# Designing an antibody against a MoaD/ThiS family protein

How do you grip a surface where charged, greasy and polar groups sit side by side? This site on a MoaD/ThiS family protein from a Desulfurococcaceae archaeon has a helix mixing glutamate and arginines with leucines and valines, and nearby loops offering prolines and hydroxyls. A binder has to cover the nonpolar patches while replacing the water it strips from their polar neighbors.

The target sequence: MVRVIYAGALRELAGVAEDVLRLPGGEVGLGELLRRLVVLRPGLALAERVSPMIWVFVNGRQVLPTDSVRVRDGDTVLLMPPLYEGG

The starting antibody Fv: VH: QVQLVQSGAEVKKPGASVKVSCKASGYTFTYAVMHWVRQAPGQGLEWMGEINLSNGKTNYNEKFNTRVTMTRDTSTSTVYMELSSLRSEDTAVYYCVLELVWNLGGANNYWGQGTTVTVSS VL: DIQLTQSPSFLSASVGDRVTITCSASTSLFSLEWYQQKPGKAPKLLIYTTSELQSGVPSRFSGSGSGTEFTLTISSLQPEDFATYYCHQSDSLPFTFGQGTKLEIK

Structure prediction before any mutation:
Amino acid sequence: MVRVIYAGALRELAGVAEDVLRLPGGEVGLGELLRRLVVLRPGLALAERVSPMIWVFVNGRQVLPTDSVRVRDGDTVLLMPPLYEGG
Amino acid sequence: QVQLVQSGAEVKKPGASVKVSCKASGYTFTYAVMHWVRQAPGQGLEWMGEINLSNGKTNYNEKFNTRVTMTRDTSTSTVYMELSSLRSEDTAVYYCVLELVWNLGGANNYWGQGTTVTVSS
Amino acid sequence: DIQLTQSPSFLSASVGDRVTITCSASTSLFSLEWYQQKPGKAPKLLIYTTSELQSGVPSRFSGSGSGTEFTLTISSLQPEDFATYYCHQSDSLPFTFGQGTKLEIK
Repeated sequence: MVRVIYAGALRELAGVAEDVLRLPGGEVGLGELLRRLVVLRPGLALAERVSPMIWVFVNGRQVLPTDSVRVRDGDTVLLMPPLYEGG
Repeated sequence: QVQLVQSGAEVKKPGASVKVSCKASGYTFTYAVMHWVRQAPGQGLEWMGEINLSNGKTNYNEKFNTRVTMTRDTSTSTVYMELSSLRSEDTAVYYCVLELVWNLGGANNYWGQGTTVTVSS
Repeated sequence: DIQLTQSPSFLSASVGDRVTITCSASTSLFSLEWYQQKPGKAPKLLIYTTSELQSGVPSRFSGSGSGTEFTLTISSLQPEDFATYYCHQSDSLPFTFGQGTKLEIK
């Protein structure tokens, strides 16, 4: 099980504060996880209107979109807009 | 609109090397991964490896690890795949595939047109 | 490495037929993709995240499955659907494709 937490405006876009997902193989690539979240929470596809880039944290550590990160059972993934959003 | 344009067809002899280019346009050259996939005549698709376009980090399929090198030139938005010590089994169409990582709002993979590499004596 | 095995490898069908292609994985997957490839062209994504239709893909295509067993279905075959179909996983490196299913006109 992986816990995904939506912060700030992403909570409104997702329509929920968090999701819990099963990982059949015990792990998954972060990019694939994010694609599943957009399918589950279509409002996240509008995240670009809120922020040109979201921040992602795995177990409290920020990761970059291209870090080839694997997410595993027991991990917590936090999605948030950058602290500077205008508008 | 994202476009990938690959270099032209190549004919090589066994033991030579080939370097295929893939020029990307229509996106920011950050937050993306370029994959290379090949297809031998009448055969299926085979993932060769990837290069992170933000930092140049690579992951290669172990099958090719000692023979494949992927590089990027951020100033020209071009990625290169070099395969050395060519054999007849390396005859294939080679595709570059751009993955836009964390593209929450749109299409997130784009294929080049393919580059035919023929290895023959 | 995760092995993907498609069934059947070849399929002969008529326009208007319902077609089902299966993909069996050597281990449970989080999600699966389906690609269509026509001769001389690059593969085209049809289905992502097991069941989600890529933008611009006709609604006669659908995907389903979980665990190790997945299907692609074409509800009413059209002339432009004669192609080779591949399943693909990006759960674990190295990423892998099924061997392909060639769909031919009967």

All structures and binding effects here are computed, so however plausible, they remain unmeasured predictions. HC and LC mark the antibody's heavy and light chains, residues with no chain label belong to the target, and numbering is sequential along each chain. Each variant is built on the best design so far and compared with it.

1. What does HC V101A + LC L32V + LC E52R do? HC V101 rests on the target's P65 and T66, LC E52 lies against V39, and LC L32 has no steady contact. Computed binding drops sharply, and no reliable pose emerges. Alanine may be too small to cover P65 and T66, but three simultaneous swaps obscure the cause.

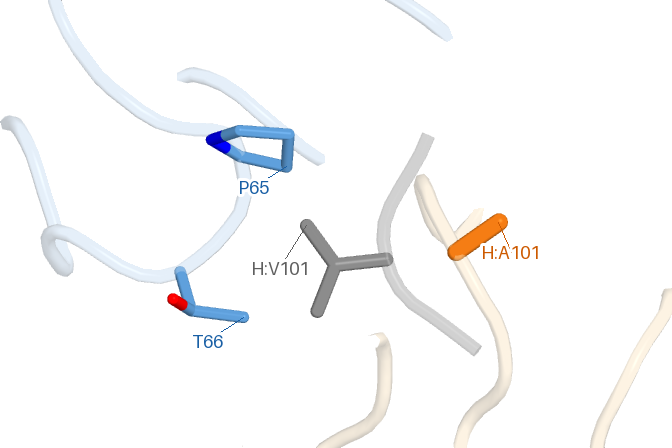
HC V101A beside target P65 and T66, with the variant laid onto the earlier pose, the old side chain gray, the new one orange and the target residues blue. Here and below, any dashes link polar atoms that lie close in one sampled model; some don't hold up in repeat predictions, and the text doesn't count them.

2. How does HC N52R + HC N55H + LC E33V fare? HC N52 hydrogen-bonds to the backbone and side chain of T66, HC N55 grazes D67, and LC E33 sits near the like-charged E32. Computed binding goes far down, leaving the complex uncertain. Any relief from removing the charge repulsion is apparently outweighed.

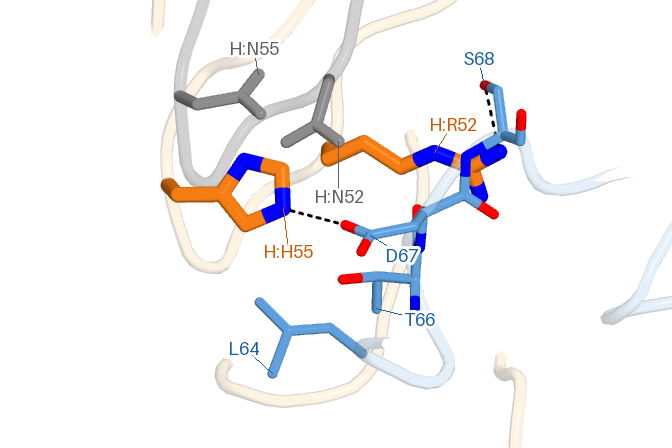
HC N52R and HC N55H near target L64, T66, D67 and S68.

3. What comes of HC A32Y, where the alanine only brushes T66? Computed binding holds about level, and the starting design stays. The tyrosine finds no lasting partner, and HC N52 loses its bond to the T66 side chain. The extra bulk seems to add nothing useful.

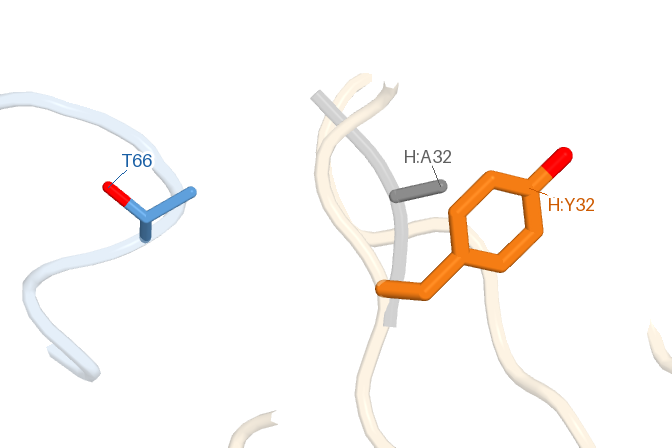
HC A32Y beside target T66.

4. What about HC E50Y + HC N52M + LC Y48M? HC E50 just reaches S68, HC N52 bonds to T66, and the framework residue LC Y48 leans on V39. There is a large fall in computed binding, with no dependable pose. Methionine cannot reproduce asparagine's hydrogen bonds, though either other swap could also matter.

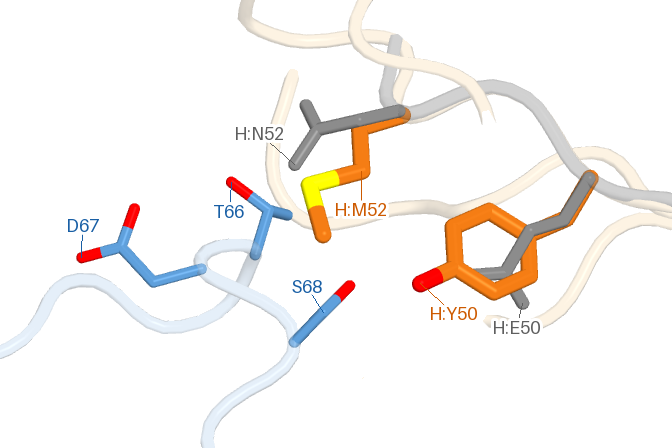
HC N52M and HC E50Y, laid onto the earlier pose, near target T66, D67 and S68.

5. What happens when HC N52L alone replaces the asparagine bonded to T66? Computed binding goes down steeply, and the antibody cannot be placed with confidence. Leucine is close to asparagine in size but nonpolar, which suggests that this target loop needs a hydrogen-bonding partner here.

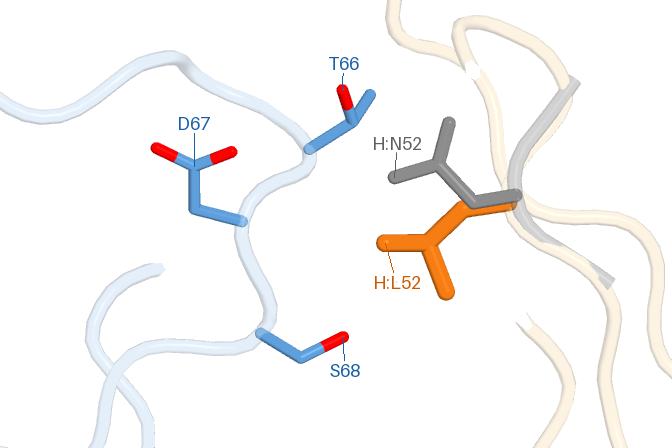
HC N52L, laid onto the earlier pose, with target T66, D67 and S68.

6. How does HC L104Y play out in CDR-H3, where the leucine touches V38 and A45? Computed binding goes up, making this the best design so far. Tyrosine lies against R35 and V38 and hydrogen-bonds to the R35 backbone, while its own backbone bonds to E48. Elsewhere, HC N52 gains a bond to D67, and HC S54 one to T66. A ring with a polar tip probably suits this partly greasy, partly polar surface.

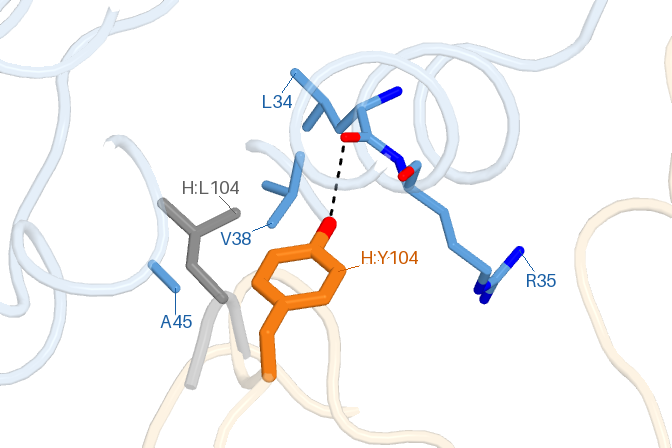
HC L104Y, with the old binder laid onto the new pose, among target L34, R35, V38 and A45.

7. What follows from HC N55T + LC L29I? HC N55 now touches L64 and bonds to D67, while LC L29 skims P24. Computed binding falls a long way, and no trustworthy pose remains. The shorter, branched threonine might miss D67, but neither swap is tested alone.

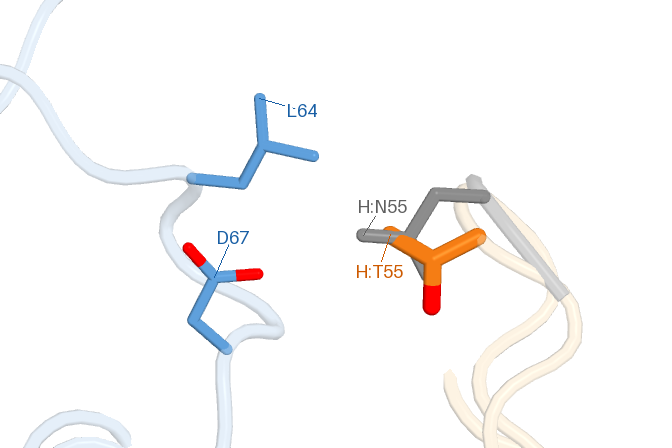
HC N55T next to target L64 and D67.

8. What does LC E52R do by itself, reversing the charge that lies against V39? It sends computed binding far down, with no convincing pose, so it may also explain the first variant's result. Contact with a valine does not account for this. Repulsion from R35 and R36 on the same helix is one possibility.

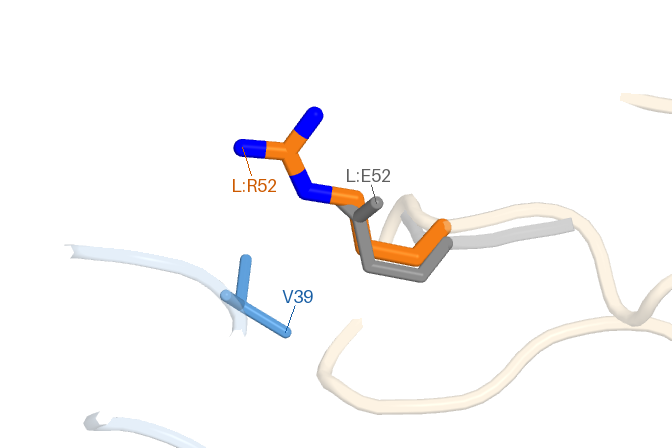
LC E52R beside target V39.

9. Where does HC N52G + HC W102F lead? HC N52 bonds to T66 and D67, and HC W102 covers L34, V38 and I54. Computed binding plunges, and the binding arrangement is unresolved. Glycine removes a hydrogen-bonding side chain, which fits the HC N52L result, although the smaller ring at HC 102 may contribute.

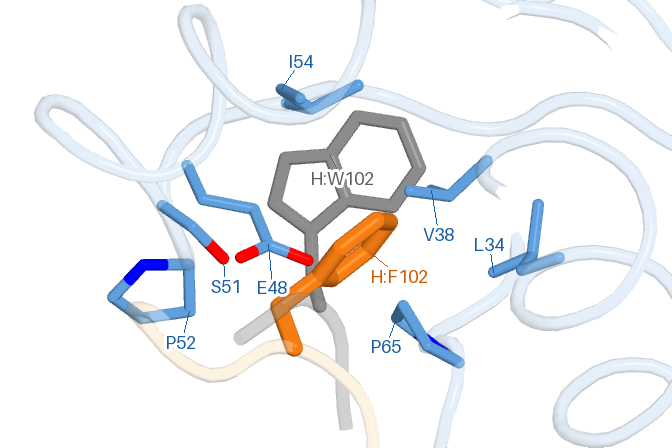
HC W102F among target residues including L34, V38, I54 and P65.

10. What is the effect of HC S54N + HC W102L + LC S90K? The HC serine bonds to T66, the LC serine bonds to E32, and the tryptophan sits on L34, V38 and I54. Computed binding rises, and all three swaps carry forward. HC N54 keeps the T66 bond, HC L102 settles on L34 and P65, and LC K90 forms a salt bridge with E32, despite lying near the positive R35. LC S92 gains a bond to R70, while HC E50 loses one to S68. Pairing E32 with a positive charge plausibly helps, but the credit cannot be divided.

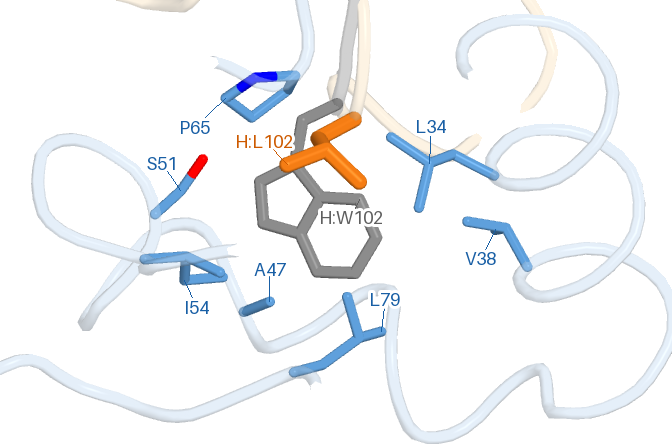
HC W102L among target residues including L34, V38, I54 and P65.

11. How about HC Y31L, where tyrosine rests on P65 and bonds to the I54 backbone? Computed binding goes down. Leucine touches M53 instead, and both HC N52 and HC N54 lose a bond to T66, although HC E50 regains S68. Tyrosine's combination of ring and hydroxyl probably helps seat this side of the interface.

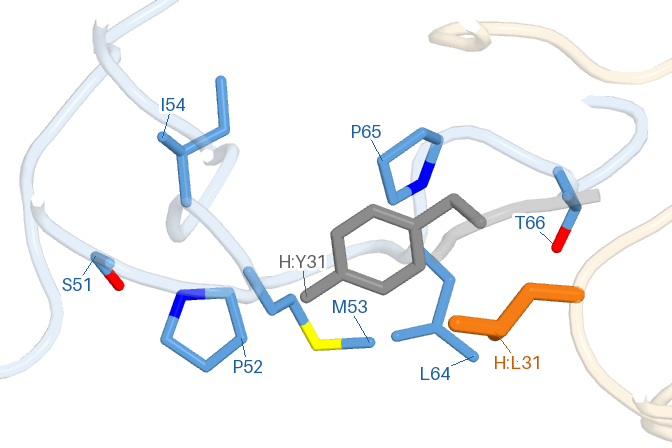
HC Y31L near target residues including M53, I54, P65 and T66.

12. What does LC F30W change? This CDR-L1 phenylalanine nestles among L23, P24, V28, E32, L33 and R36, with a backbone hydrogen bond to R36. The drop in computed binding is large. Tryptophan keeps most of these contacts and adds L21 and R22, but loses E32. The larger ring may fit less well even though it reaches farther.

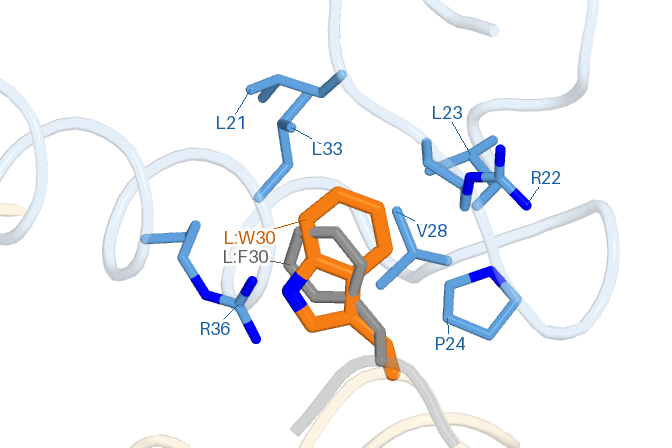
LC F30W with target L21, R22, L23, P24, V28, L33 and R36.

13. How does HC Y31N + HC Y104L turn out? The first tyrosine engages I54 and P65, and the second now rests on V38 and A45. Computed binding declines. HC N31 has no stable contact, HC L104 touches V38 and I54, and T66 loses contacts with HC V33, HC N52 and HC N54. Earlier single swaps favor tyrosine over leucine at both positions, so both losses probably count.

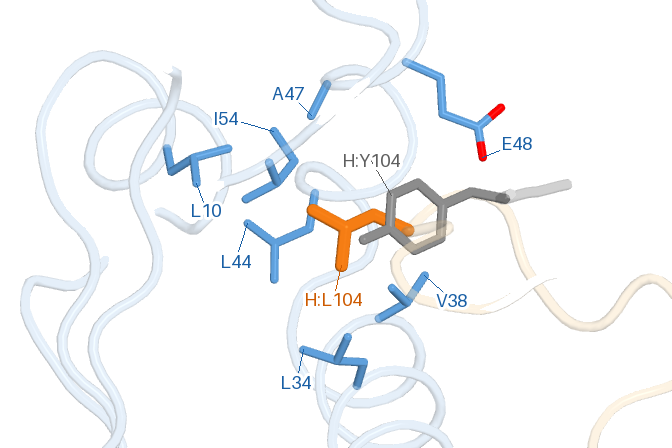
HC Y104L, with the old binder laid onto the new pose, near target residues including L34, V38, E48 and I54.

14. What happens with LC S31N, at a serine that bonds to E32? Up goes computed binding, and the swap is kept. Asparagine bonds to both the side chain and backbone of E32, and also to R36. LC D91 now touches V28, though it also approaches the like-charged E32. An amide both donates and accepts hydrogen bonds, and its extra reach likely lets it span the acidic and basic neighbors.

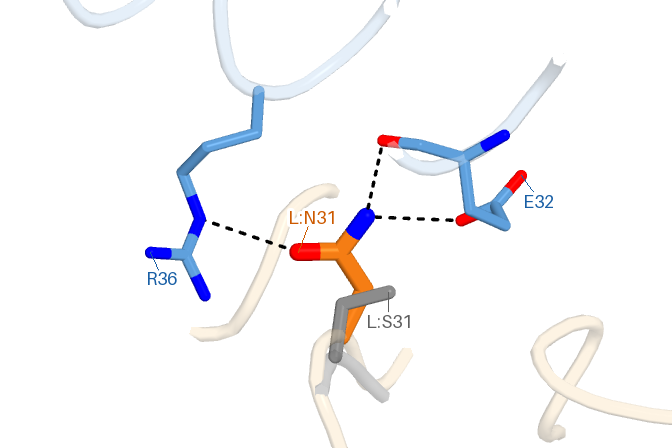
LC S31N with target E32 and R36.

15. What results from HC F29S + HC N52K? The phenylalanine makes only glancing contact with M53, while the asparagine touches and bonds to T66. Computed binding goes up, and both swaps join the best design so far. HC S29 and the HC T30 backbone bond to E48, and HC Y31 gains contact with E48 and I54. HC K52 keeps the T66 backbone bond and reaches S68, while HC N55 lets go of L64 and D67, and LC T49 of R36. Lysine seems to preserve the polar role here, but either swap could drive the gain.

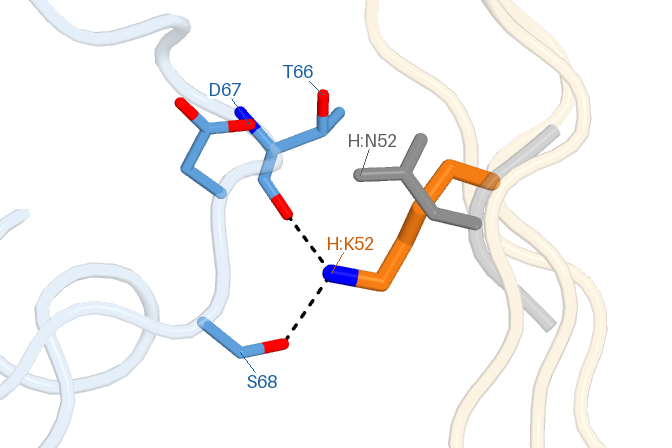
HC N52K beside target T66, D67 and S68.

16. What does HC A107E + LC F30W bring? The alanine scarcely reaches R35, and the phenylalanine is surrounded by L21, L23, V28, E32, L33 and R36. Computed binding moves down. The glutamate forms no steady contact, even with R35, and tryptophan again loses E32, this time gaining P24. Among other shifts, HC L102 leaves L34 and HC E50 loses S68. Given its result alone, tryptophan is the likelier cause.

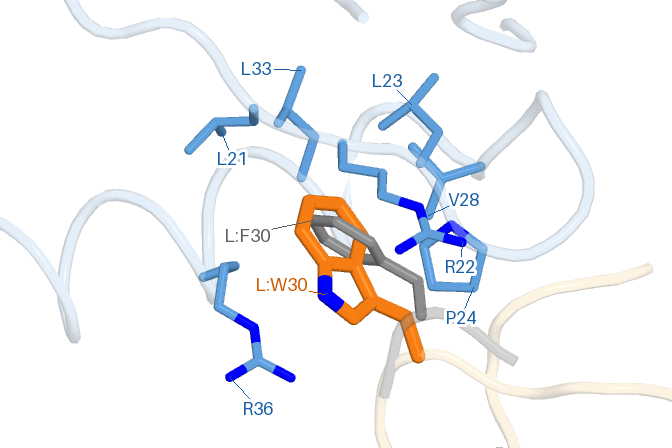
LC F30W among target residues including L21, L23, P24, V28, L33 and R36.

The best design overall is variant 15, which carries HC F29S + HC N52K + HC S54N + HC W102L + HC L104Y + LC S31N + LC S90K. Its computed binding is far above the starting design's, and its interface is confidently predicted.

Its sequences: VH: QVQLVQSGAEVKKPGASVKVSCKASGYTSTYAVMHWVRQAPGQGLEWMGEIKLNNGKTNYNEKFNTRVTMTRDTSTSTVYMELSSLRSEDTAVYYCVLELVLNYGGANNYWGQGTTVTVSS VL: DIQLTQSPSFLSASVGDRVTITCSASTSLFNLEWYQQKPGKAPKLLIYTTSELQSGVPSRFSGSGSGTEFTLTISSLQPEDFATYYCHQKDSLPFTFGQGTKLEIK

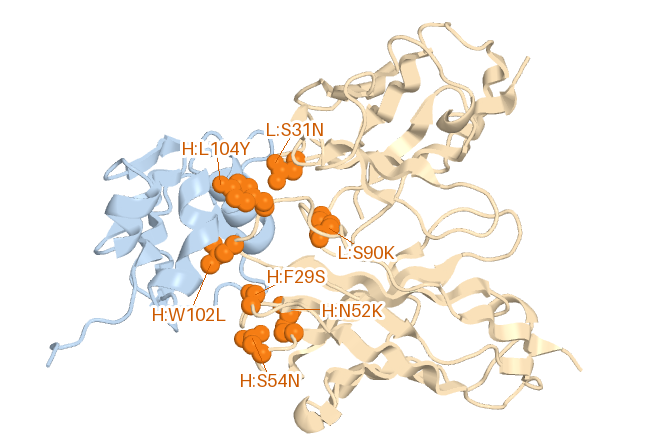
The final complex, with the target pale blue, the binder pale orange and side chains that differ from the start shown as orange spheres.

So what does this target want? On its nonpolar patches, the predictions favor well-fitted rings: phenylalanine at LC 30 among L23, V28 and L33, tyrosine at HC 31 against I54 and P65, and tyrosine at HC 104 over V38, P42 and A45. The smaller HC V101 and HC L102 cover L34 and P65, though neither position is tested alone.

Around its polar groups, the predictions favor hydrogen-bonding partners, most clearly asparagine at LC 31 between E32 and R36. Lysine at LC 90 beside E32, serine at HC 29 facing E48, and HC K52 and HC N54 along the loop from T66 to S68 fit this pattern, but their support comes from combined swaps.

The predictions argue against tryptophan at LC 30, arginine at LC 52, and leucine at HC 31 or HC 52. Arginine, methionine and glycine at HC 52 also accompany large drops in computed binding, always alongside other swaps. Extra bulk is no dependable route to better predicted binding here: each side chain should match the shape and polarity of the patch it faces.